# Reading a nanobody interface, one mutant at a time

The starting design is a 125-residue nanobody with no reliably predicted way of sitting on its target, the EIIA type-1 domain of the Bacillus subtilis PTS system beta-glucoside-specific EIIBCA component. All structures and binding changes here are computed predictions, not observations.

Target: DGVFSAGVMGKGFAIEPEEGEVVSPVRGSVTTIFKTKHAIGITSDQGAEILIHIGLDTVKLEGQWFTAHIKEGDKVAPGDPLVSFDLEQIKAAGYDVITPVIVTN

Starting nanobody: EVQLVESGGGLVQPGGSLTLSCAASGFPVNIAMNAWYRQAPGKKRELVAGIFRGGGTYYMDSVKGRFTISRDNAKNSVYLQMNSLRAEDTAVYYCATYTLTKDEDGDPNLSPSLWGQGTLVTVSS

Backbone model:
């Protein structure tokens, strides 16, 4: 039903990537890099749990055009590269590249 | 009882303007990321503009400079101001709110899933 939908309505923001790279917004640790690499979980040094979701509906690309530069457990600082992606191919395949950043706790 | 209701569509001449409204009920509009999409006959529904929870905005290239998305928390509404309208802007316009779901492998999928019924905009001489 709408339970997960209500959870997504929590705190967060989104960014519009101009280049095919997502960097960490915080100092913290990578808690999850999903197998399709379109989404990354980070826990900040202050305990915020953050989901960065590259594009909309992009799990359906099954990892095509995404490259991770980090692994679970890595320490990160603001600006550290996390995932590169082929922005032009993703857009040409009909997907939005807008990137929500959601605090999940 | 969560819903989105669009209004403001109609017939307008090329070069004209319209303001679309999206009234949210059952939840505060400012806790979510919202967007306008449109669907012309025979075409795939496409993103037009979005407004993030924090207030930032995003536009498809073909509408940049002509359309403006905004949000009024007191009226619990999202708006799309459309200026310099062209025939190719003719479509049913939909307001959407984004949801986060999981696929069968547990991977997240963020997509627009709460939709209004749509409002028709026709740009014609």
């Amino acid at each position: 039903d709408g339970v997960f939908s209500a959870g997504v309505m929590g705190k967060g923001f989104a960014i519009e990537p101009e280049e095919g790279e997502v960097v960490s917004p915080v100092r913290g640790s990578v808690t999850t890099i999903f197998k399709t690499k379109h989404a990354i979980g980070i826990t900040s040094d202050q305990g915020a749990e953050i989901l960065i979701h590259i594009g909309l509906d992009t799990v359906k690309l099954e990892g095509q055009w995404f490259t991770a530069h980090i692994k679970e457990g890595d320490k990160v600082a603001p600006g550290d590269p996390l995932v590169s992606f082929d922005l032009e191919q993703i857009k040409a395949a009909g997907y939005d590249v807008i990137t929500p950043v959601i605090v999940t706790n | 009882e969560v819903q989105l209701v669009e209004s403001g569509g109609g017939l307008v001449q090329p070069g004209g303007s319209l303001t679309l409204s999206c009234a949210a009920s059952g939840f505060p509009v400012n806790i979510a990321m919202n967007a306008w999409y449109r669907q012309a006959p025979g075409k795939k529904r496409e993103l037009v503009a979005g407004i993030f929870r924090g207030g930032g905005t995003y536009y498809m290239d073909s509408v940049k400079g002509r359309f403006t998305i905004s949000r009024d928390n007191a009226k619990n509404s999202v708006y799309l101001q459309m200026n310099s309208l062209r025939a190719e802007d003719t479509a049913v316009y939909y307001c959407a709110t984004y949801t986060l779901t999981k696929d069968e492998d547990g991977d997240p999928n963020l997509s627009p899933s709460l939709w209004g019924q749509g409002t028709l905009v026709t740009v014609s001489s």

Numbering is sequential along each chain, not by an antibody scheme. Each mutant is made from the running best and compared with it.

## T99Y

Q: Binder T99, in CDR3, has no assignable contacts. What affinity change is expected from T99Y?

A: None to speak of. The pose remains uncertain, and threonine stays.

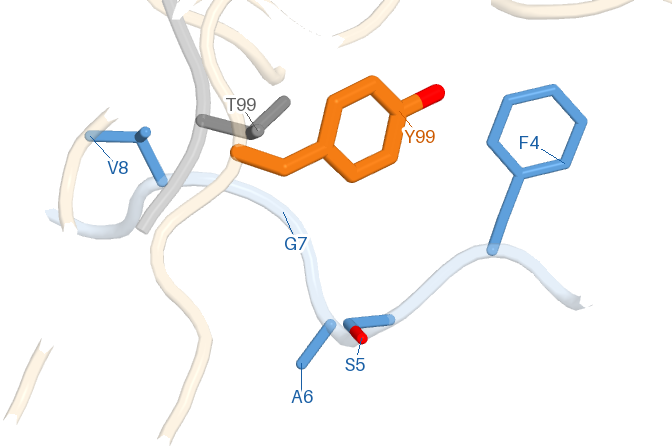
T99Y (old side chain gray, new orange) with target F4 to V8 (blue). Each close-up shows one of several predicted models, with close polar atoms joined by dashes; the text goes by what most predictions agree on, which may be fewer bonds.

## Y58W

Q: Binder Y58, in CDR2, has no established partners. Is Y58W predicted to bind better or worse?

A: About the same. No dependable pose emerges, and tyrosine stays.

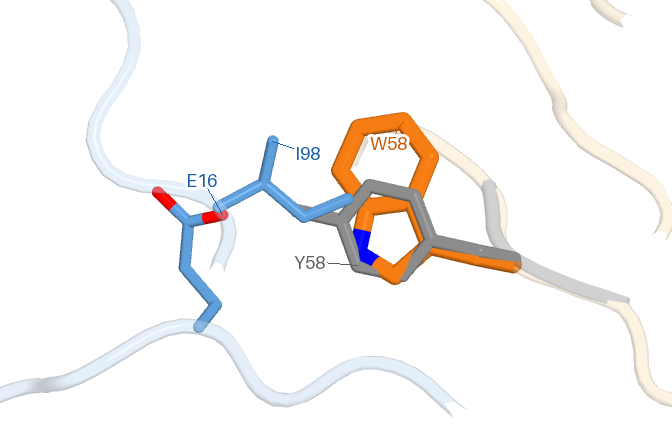
Y58W with target E16 and I98, the old binder overlaid on the new pose.

## G106L

Q: Binder G106, in CDR3, is likewise unplaced. Is the prediction for G106L better, worse or a tie?

A: Worse, so glycine stays. Without a trustworthy pose, the cause is unclear.

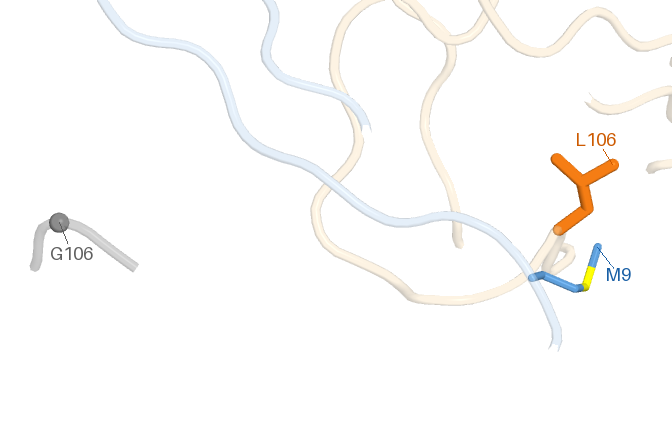
G106L with target M9, the old binder overlaid on the new pose.

## Y98L

Q: The partners of binder Y98, in CDR3, are unknown. Could Y98L tighten the predicted hold?

A: No, it loosens, with no reliable contacts to explain why. Tyrosine stays.

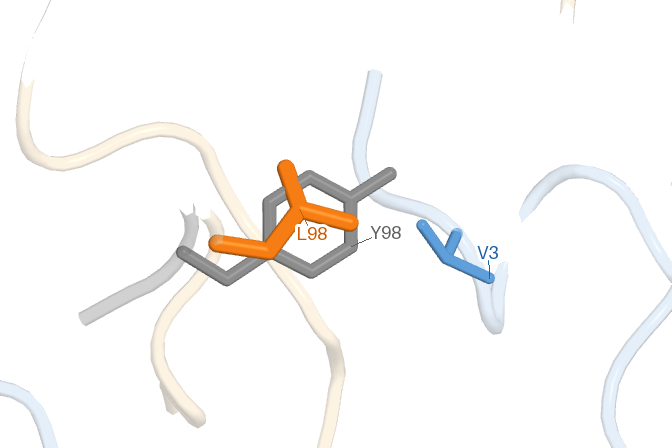
Y98L with target V3, the old binder overlaid on the new pose.

## L110I

Q: Binder L110, in CDR3, also lacks defined contacts. How is L110I expected to change affinity?

A: It increases, making this the running best. A credible pose appears: I110 packs against target M9, H53 and P100, while its backbone hydrogen-bonds to target H53 and the D57 backbone. Branching nearer the backbone may suit this largely nonpolar patch and steady the loop.

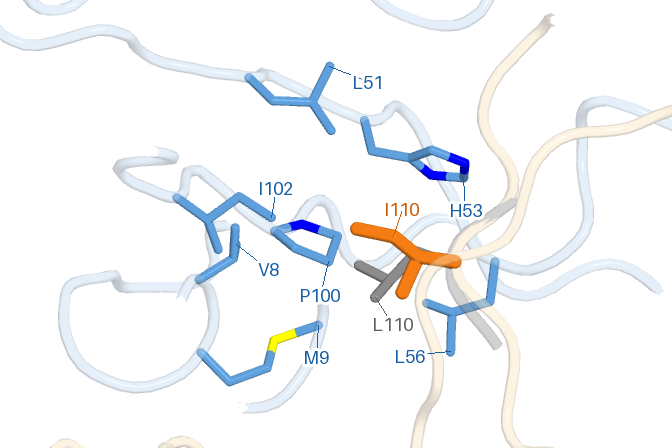
L110I with target M9, H53 and P100.

## N109L

Q: Binder N109, in CDR3, touches target D57 and V59, hydrogen-bonding to D57's side chain and backbone. Would N109L improve or worsen predicted binding?

A: It becomes far worse, and the pose turns unreliable. Leucine's side chain cannot form those bonds, which probably anchor the loop. Asparagine stays.

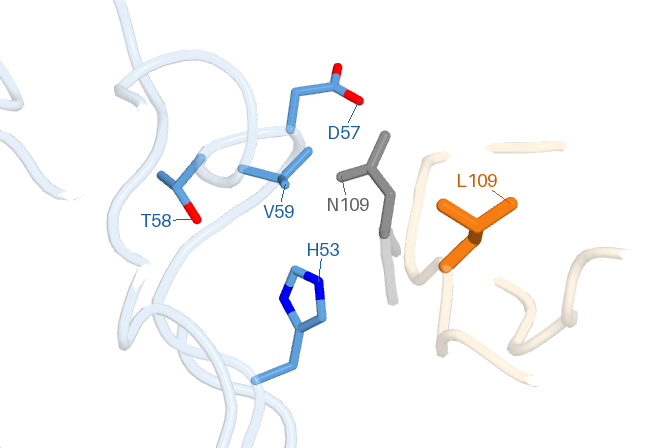
N109L with target D57 and V59.

## I31V

Q: Binder I31, in CDR1, rests against target A6, their backbones hydrogen-bonded. Is I31V a predicted gain, loss or tie?

A: A tie, so isoleucine stays. The pose shifts and V31 meets target F4 and M9. Contacts gained and lost elsewhere may cancel.

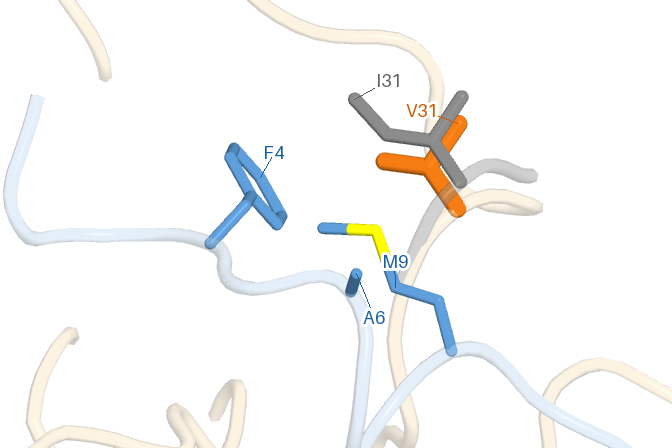
I31V with target F4, A6 and M9.

## D107N

Q: Binder D107, in CDR3, hydrogen-bonds to target T36. Could D107N tighten the modelled hold?

A: Yes, slightly, and it is kept. N107 bonds to the backbone of target K35 instead, perhaps because an amide can donate a hydrogen bond. Binder G54 loses its backbone bond to target G10.

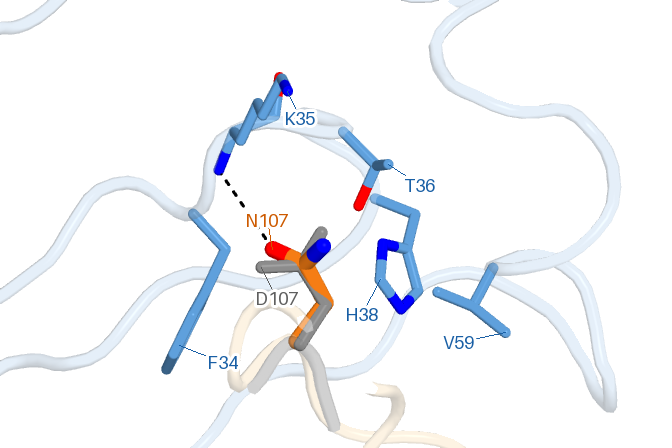
D107N with target K35 and T36.

## I31V/M33L

Q: In binder CDR1, I31 now grazes target V8, while M33 has no steady partner. What affinity change is expected from I31V/M33L?

A: Essentially none, so neither is kept. V31 meets target A6 and L33 meets target M9, but lost polar contacts with target K35 and D57 may offset this packing.

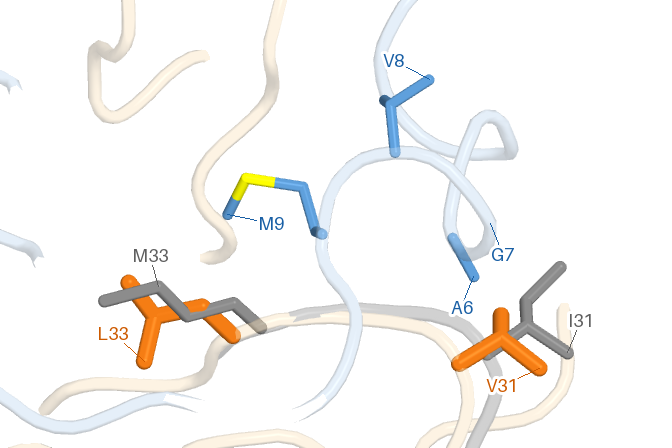
I31V/M33L with target A6 to M9.

## T99M

Q: Binder T99 now lies against target V3. Is T99M predicted to bind better or worse?

A: Neither, and threonine stays. Methionine touches the same valine, suggesting that extra length adds little here.

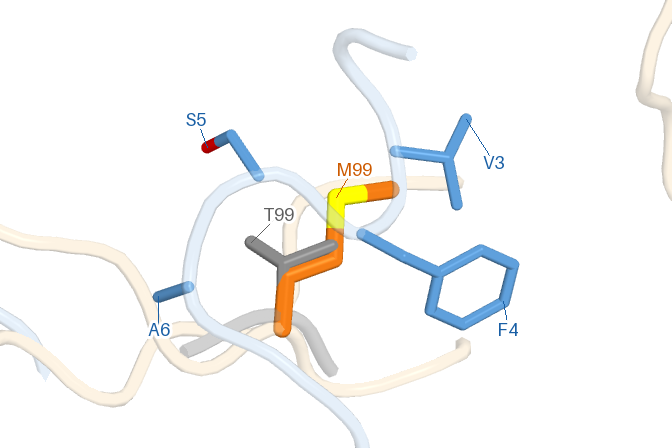
T99M with target V3 to A6.

## R53G

Q: Binder R53, in CDR2, leans on target V8. Is the prediction for R53G better, worse or a tie?

A: Better, and it carries forward. G53 only brushes target M9 and G10, but binder G54 regains its backbone bond to G10, and binder M33 reaches target P100. Removing the long side chain may let the backbones approach.

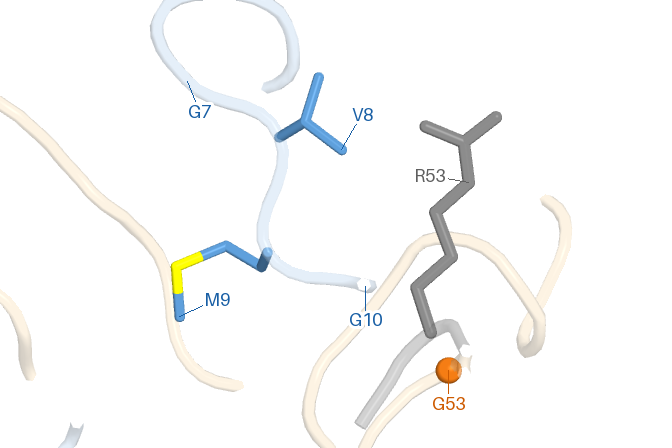
R53G with target G7 to G10.

## Y58K

Q: Binder Y58 now packs against target A14 and I98. Could Y58K strengthen the predicted hold?

A: No, it stays similar, and tyrosine remains. K58 forms a salt bridge with target E16, but the pose shifts and binder F52 leaves target G12 and F13, possibly an even trade.

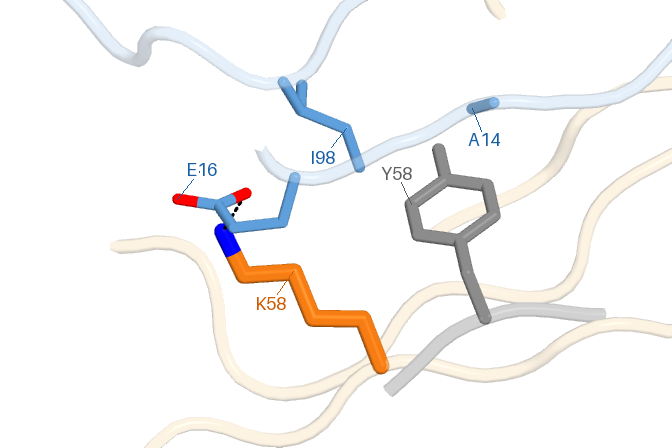
Y58K with target A14, E16 and I98.

## K102V

Q: Binder K102, in CDR3, makes no lasting target contact. How is K102V expected to change affinity?

A: Hardly at all, so lysine stays. Valine finds no steady partner either, which likely explains the indifference.

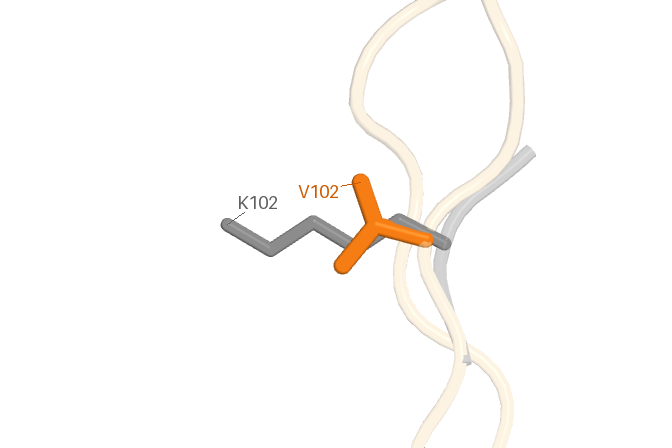
K102V, with no target residue near enough to draw.

## I31V/Y98L

Q: Binder I31 skims target M9 and G10, while binder Y98 contacts target M9 and L56. Would I31V/Y98L improve or worsen predicted binding?

A: It improves, and both are kept. V31 lightly touches target V8 to G10, and L98 retains only target L56. These contacts do not explain the gain. Neither mutation helps alone in the earlier backgrounds, so neither can take the credit.

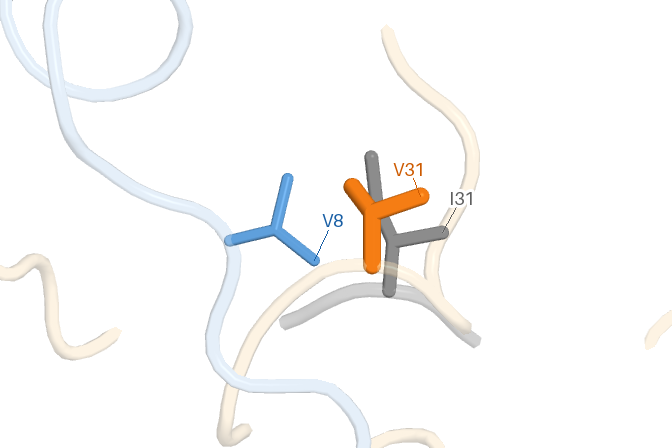
The I31V mutation of this pair, with target V8.

## V31F/P108I

Q: Binder V31 makes only glancing contact. Binder P108, in CDR3, nestles among target F34, H38, A39, L51 and H53, its backbone hydrogen-bonded to H38. Is V31F/P108I a predicted gain, loss or tie?

A: A large loss, and both are dropped. No dependable pose survives. Added bulk at 31, the missing proline ring or both could be responsible.

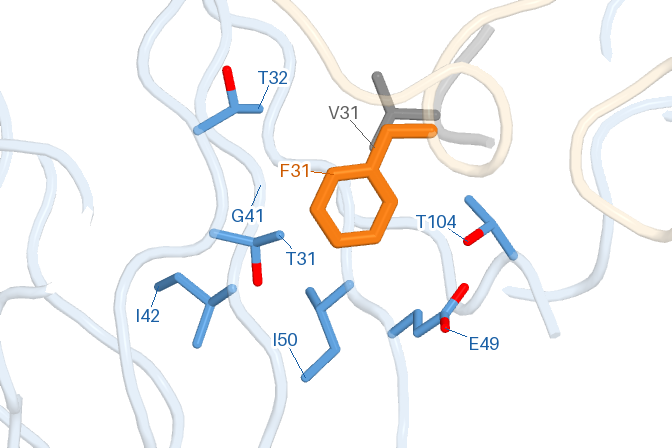
V31F with target T31, I42 and E49, the old binder overlaid on the new pose.

## L114V

Q: Binder L114, in CDR3, has no consistent target partner. Could L114V tighten the modelled hold?

A: No, it is similar, so leucine stays. V114 reaches target F4 and binder K44 forms a salt bridge with target D96, but losses at binder F52, G54 and P108 may balance these.

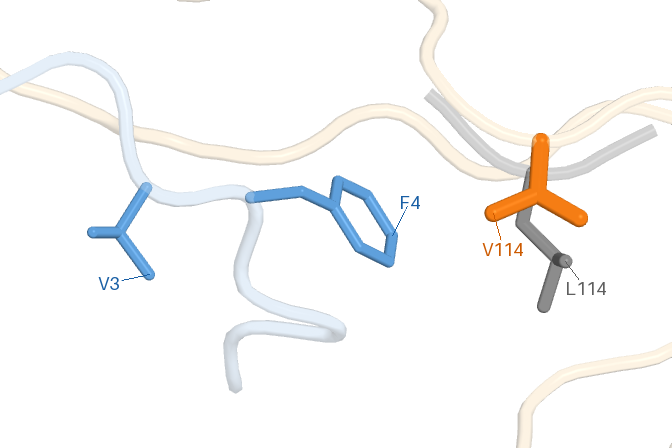
L114V with target V3 and F4.

## F52V/P108M

Q: Binder F52, in CDR2, covers target G12, F13, A14, P100 and I102, while binder P108 occupies its pocket around target F34. What affinity change is expected from F52V/P108M?

A: A decrease, so neither is kept. V52 packs only against target F13 and M108 only against target F34, though its backbone bonds to target H38 and H53. Reduced packing at either site could be the cause.

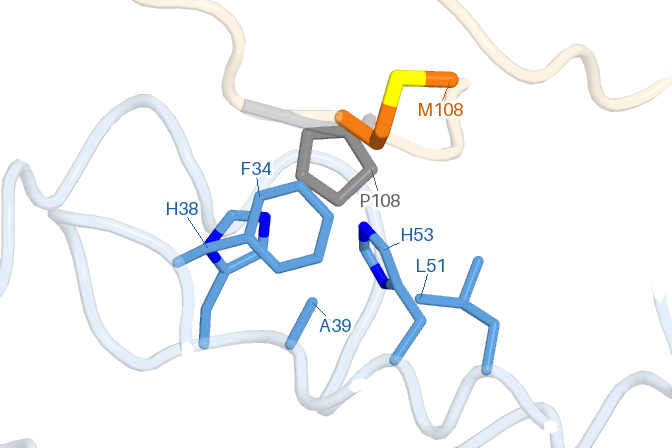
P108M with target F34, H38 and H53.

## G53R

Q: Binder G53 now shares a backbone hydrogen bond with target G10. Is G53R predicted to bind better or worse?

A: Probably worse, so glycine stays. Arginine touches target G7, M9 and G10 and bonds to G7's backbone, but binder positions 53 and 54 both lose their backbone bonds to G10. Close backbone approach again seems to matter.

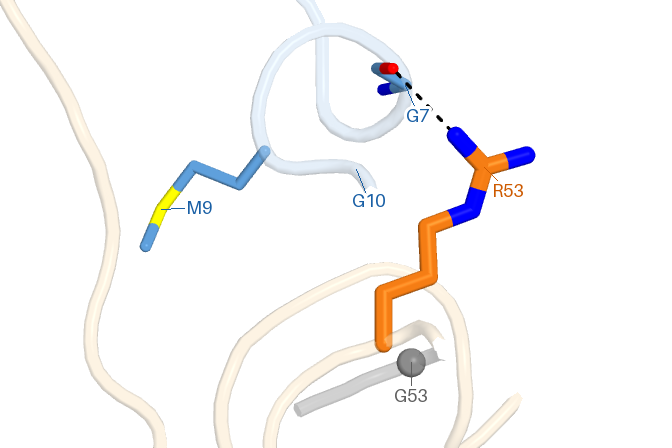
G53R with target G7, M9 and G10.

## P108Y

Q: Binder P108 still contacts target F34, H38, A39, L51 and H53. Is the prediction for P108Y better, worse or a tie?

A: Worse, so proline stays. Y108 keeps the backbone bond to target H38 but packs only against F34 and L51. A compact, rigid ring probably fits this pocket better.

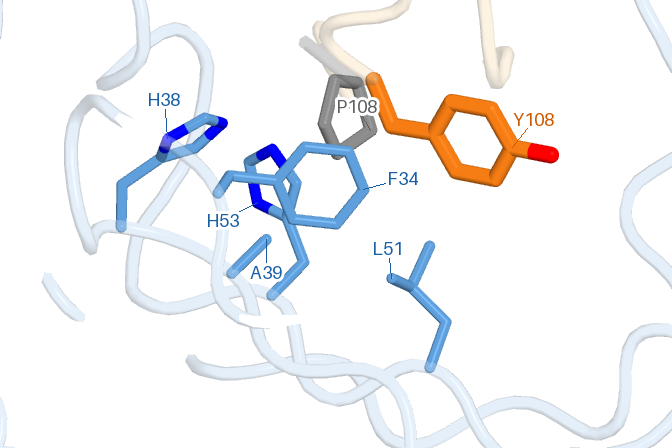
P108Y with target F34, H38, A39, L51 and H53.

## What the predictions favor

The overall best is I31V/R53G/Y98L/D107N/L110I. It is predicted to bind far better than the start, with moderate confidence in its interface.

Its sequence: EVQLVESGGGLVQPGGSLTLSCAASGFPVNVAMNAWYRQAPGKKRELVAGIFGGGGTYYMDSVKGRFTISRDNAKNSVYLQMNSLRAEDTAVYYCATLTLTKDEDGNPNISPSLWGQGTLVTVSS

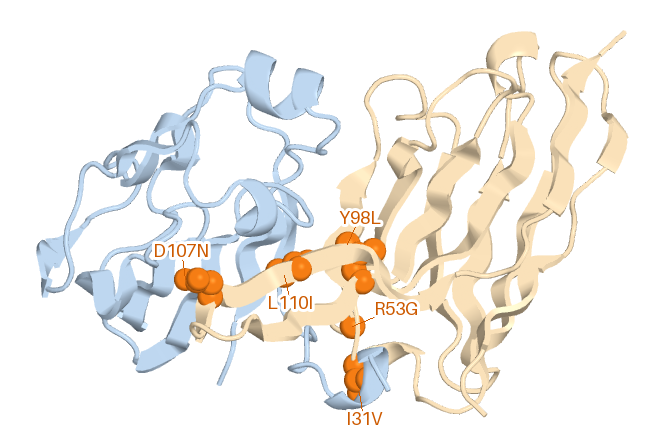
The final complex, with the target pale blue, the binder pale orange and mutated side chains as orange spheres.

The predictions favor an interface centred on binder positions 108 to 110: proline in the pocket around target F34 and H38, asparagine to hydrogen-bond with target D57, and isoleucine against target M9, H53, L56 and P100. Binder L98 and L100 add nonpolar packing against target L56 and L51, and a neutral amide is slightly preferred at binder position 107.

In CDR2, they favor glycine at 53, apparently so that it and G54 can pair with the backbone of target G10. Binder F52 spreads an aromatic ring across the target's strands, though it is never tested alone.

The changes to avoid are replacing binder P108 with a larger residue, removing the amide at 109 and, probably, restoring arginine at 53. The substitutions tried at binder positions 58, 99, 102 and 114 make little predicted difference, even when they add contacts.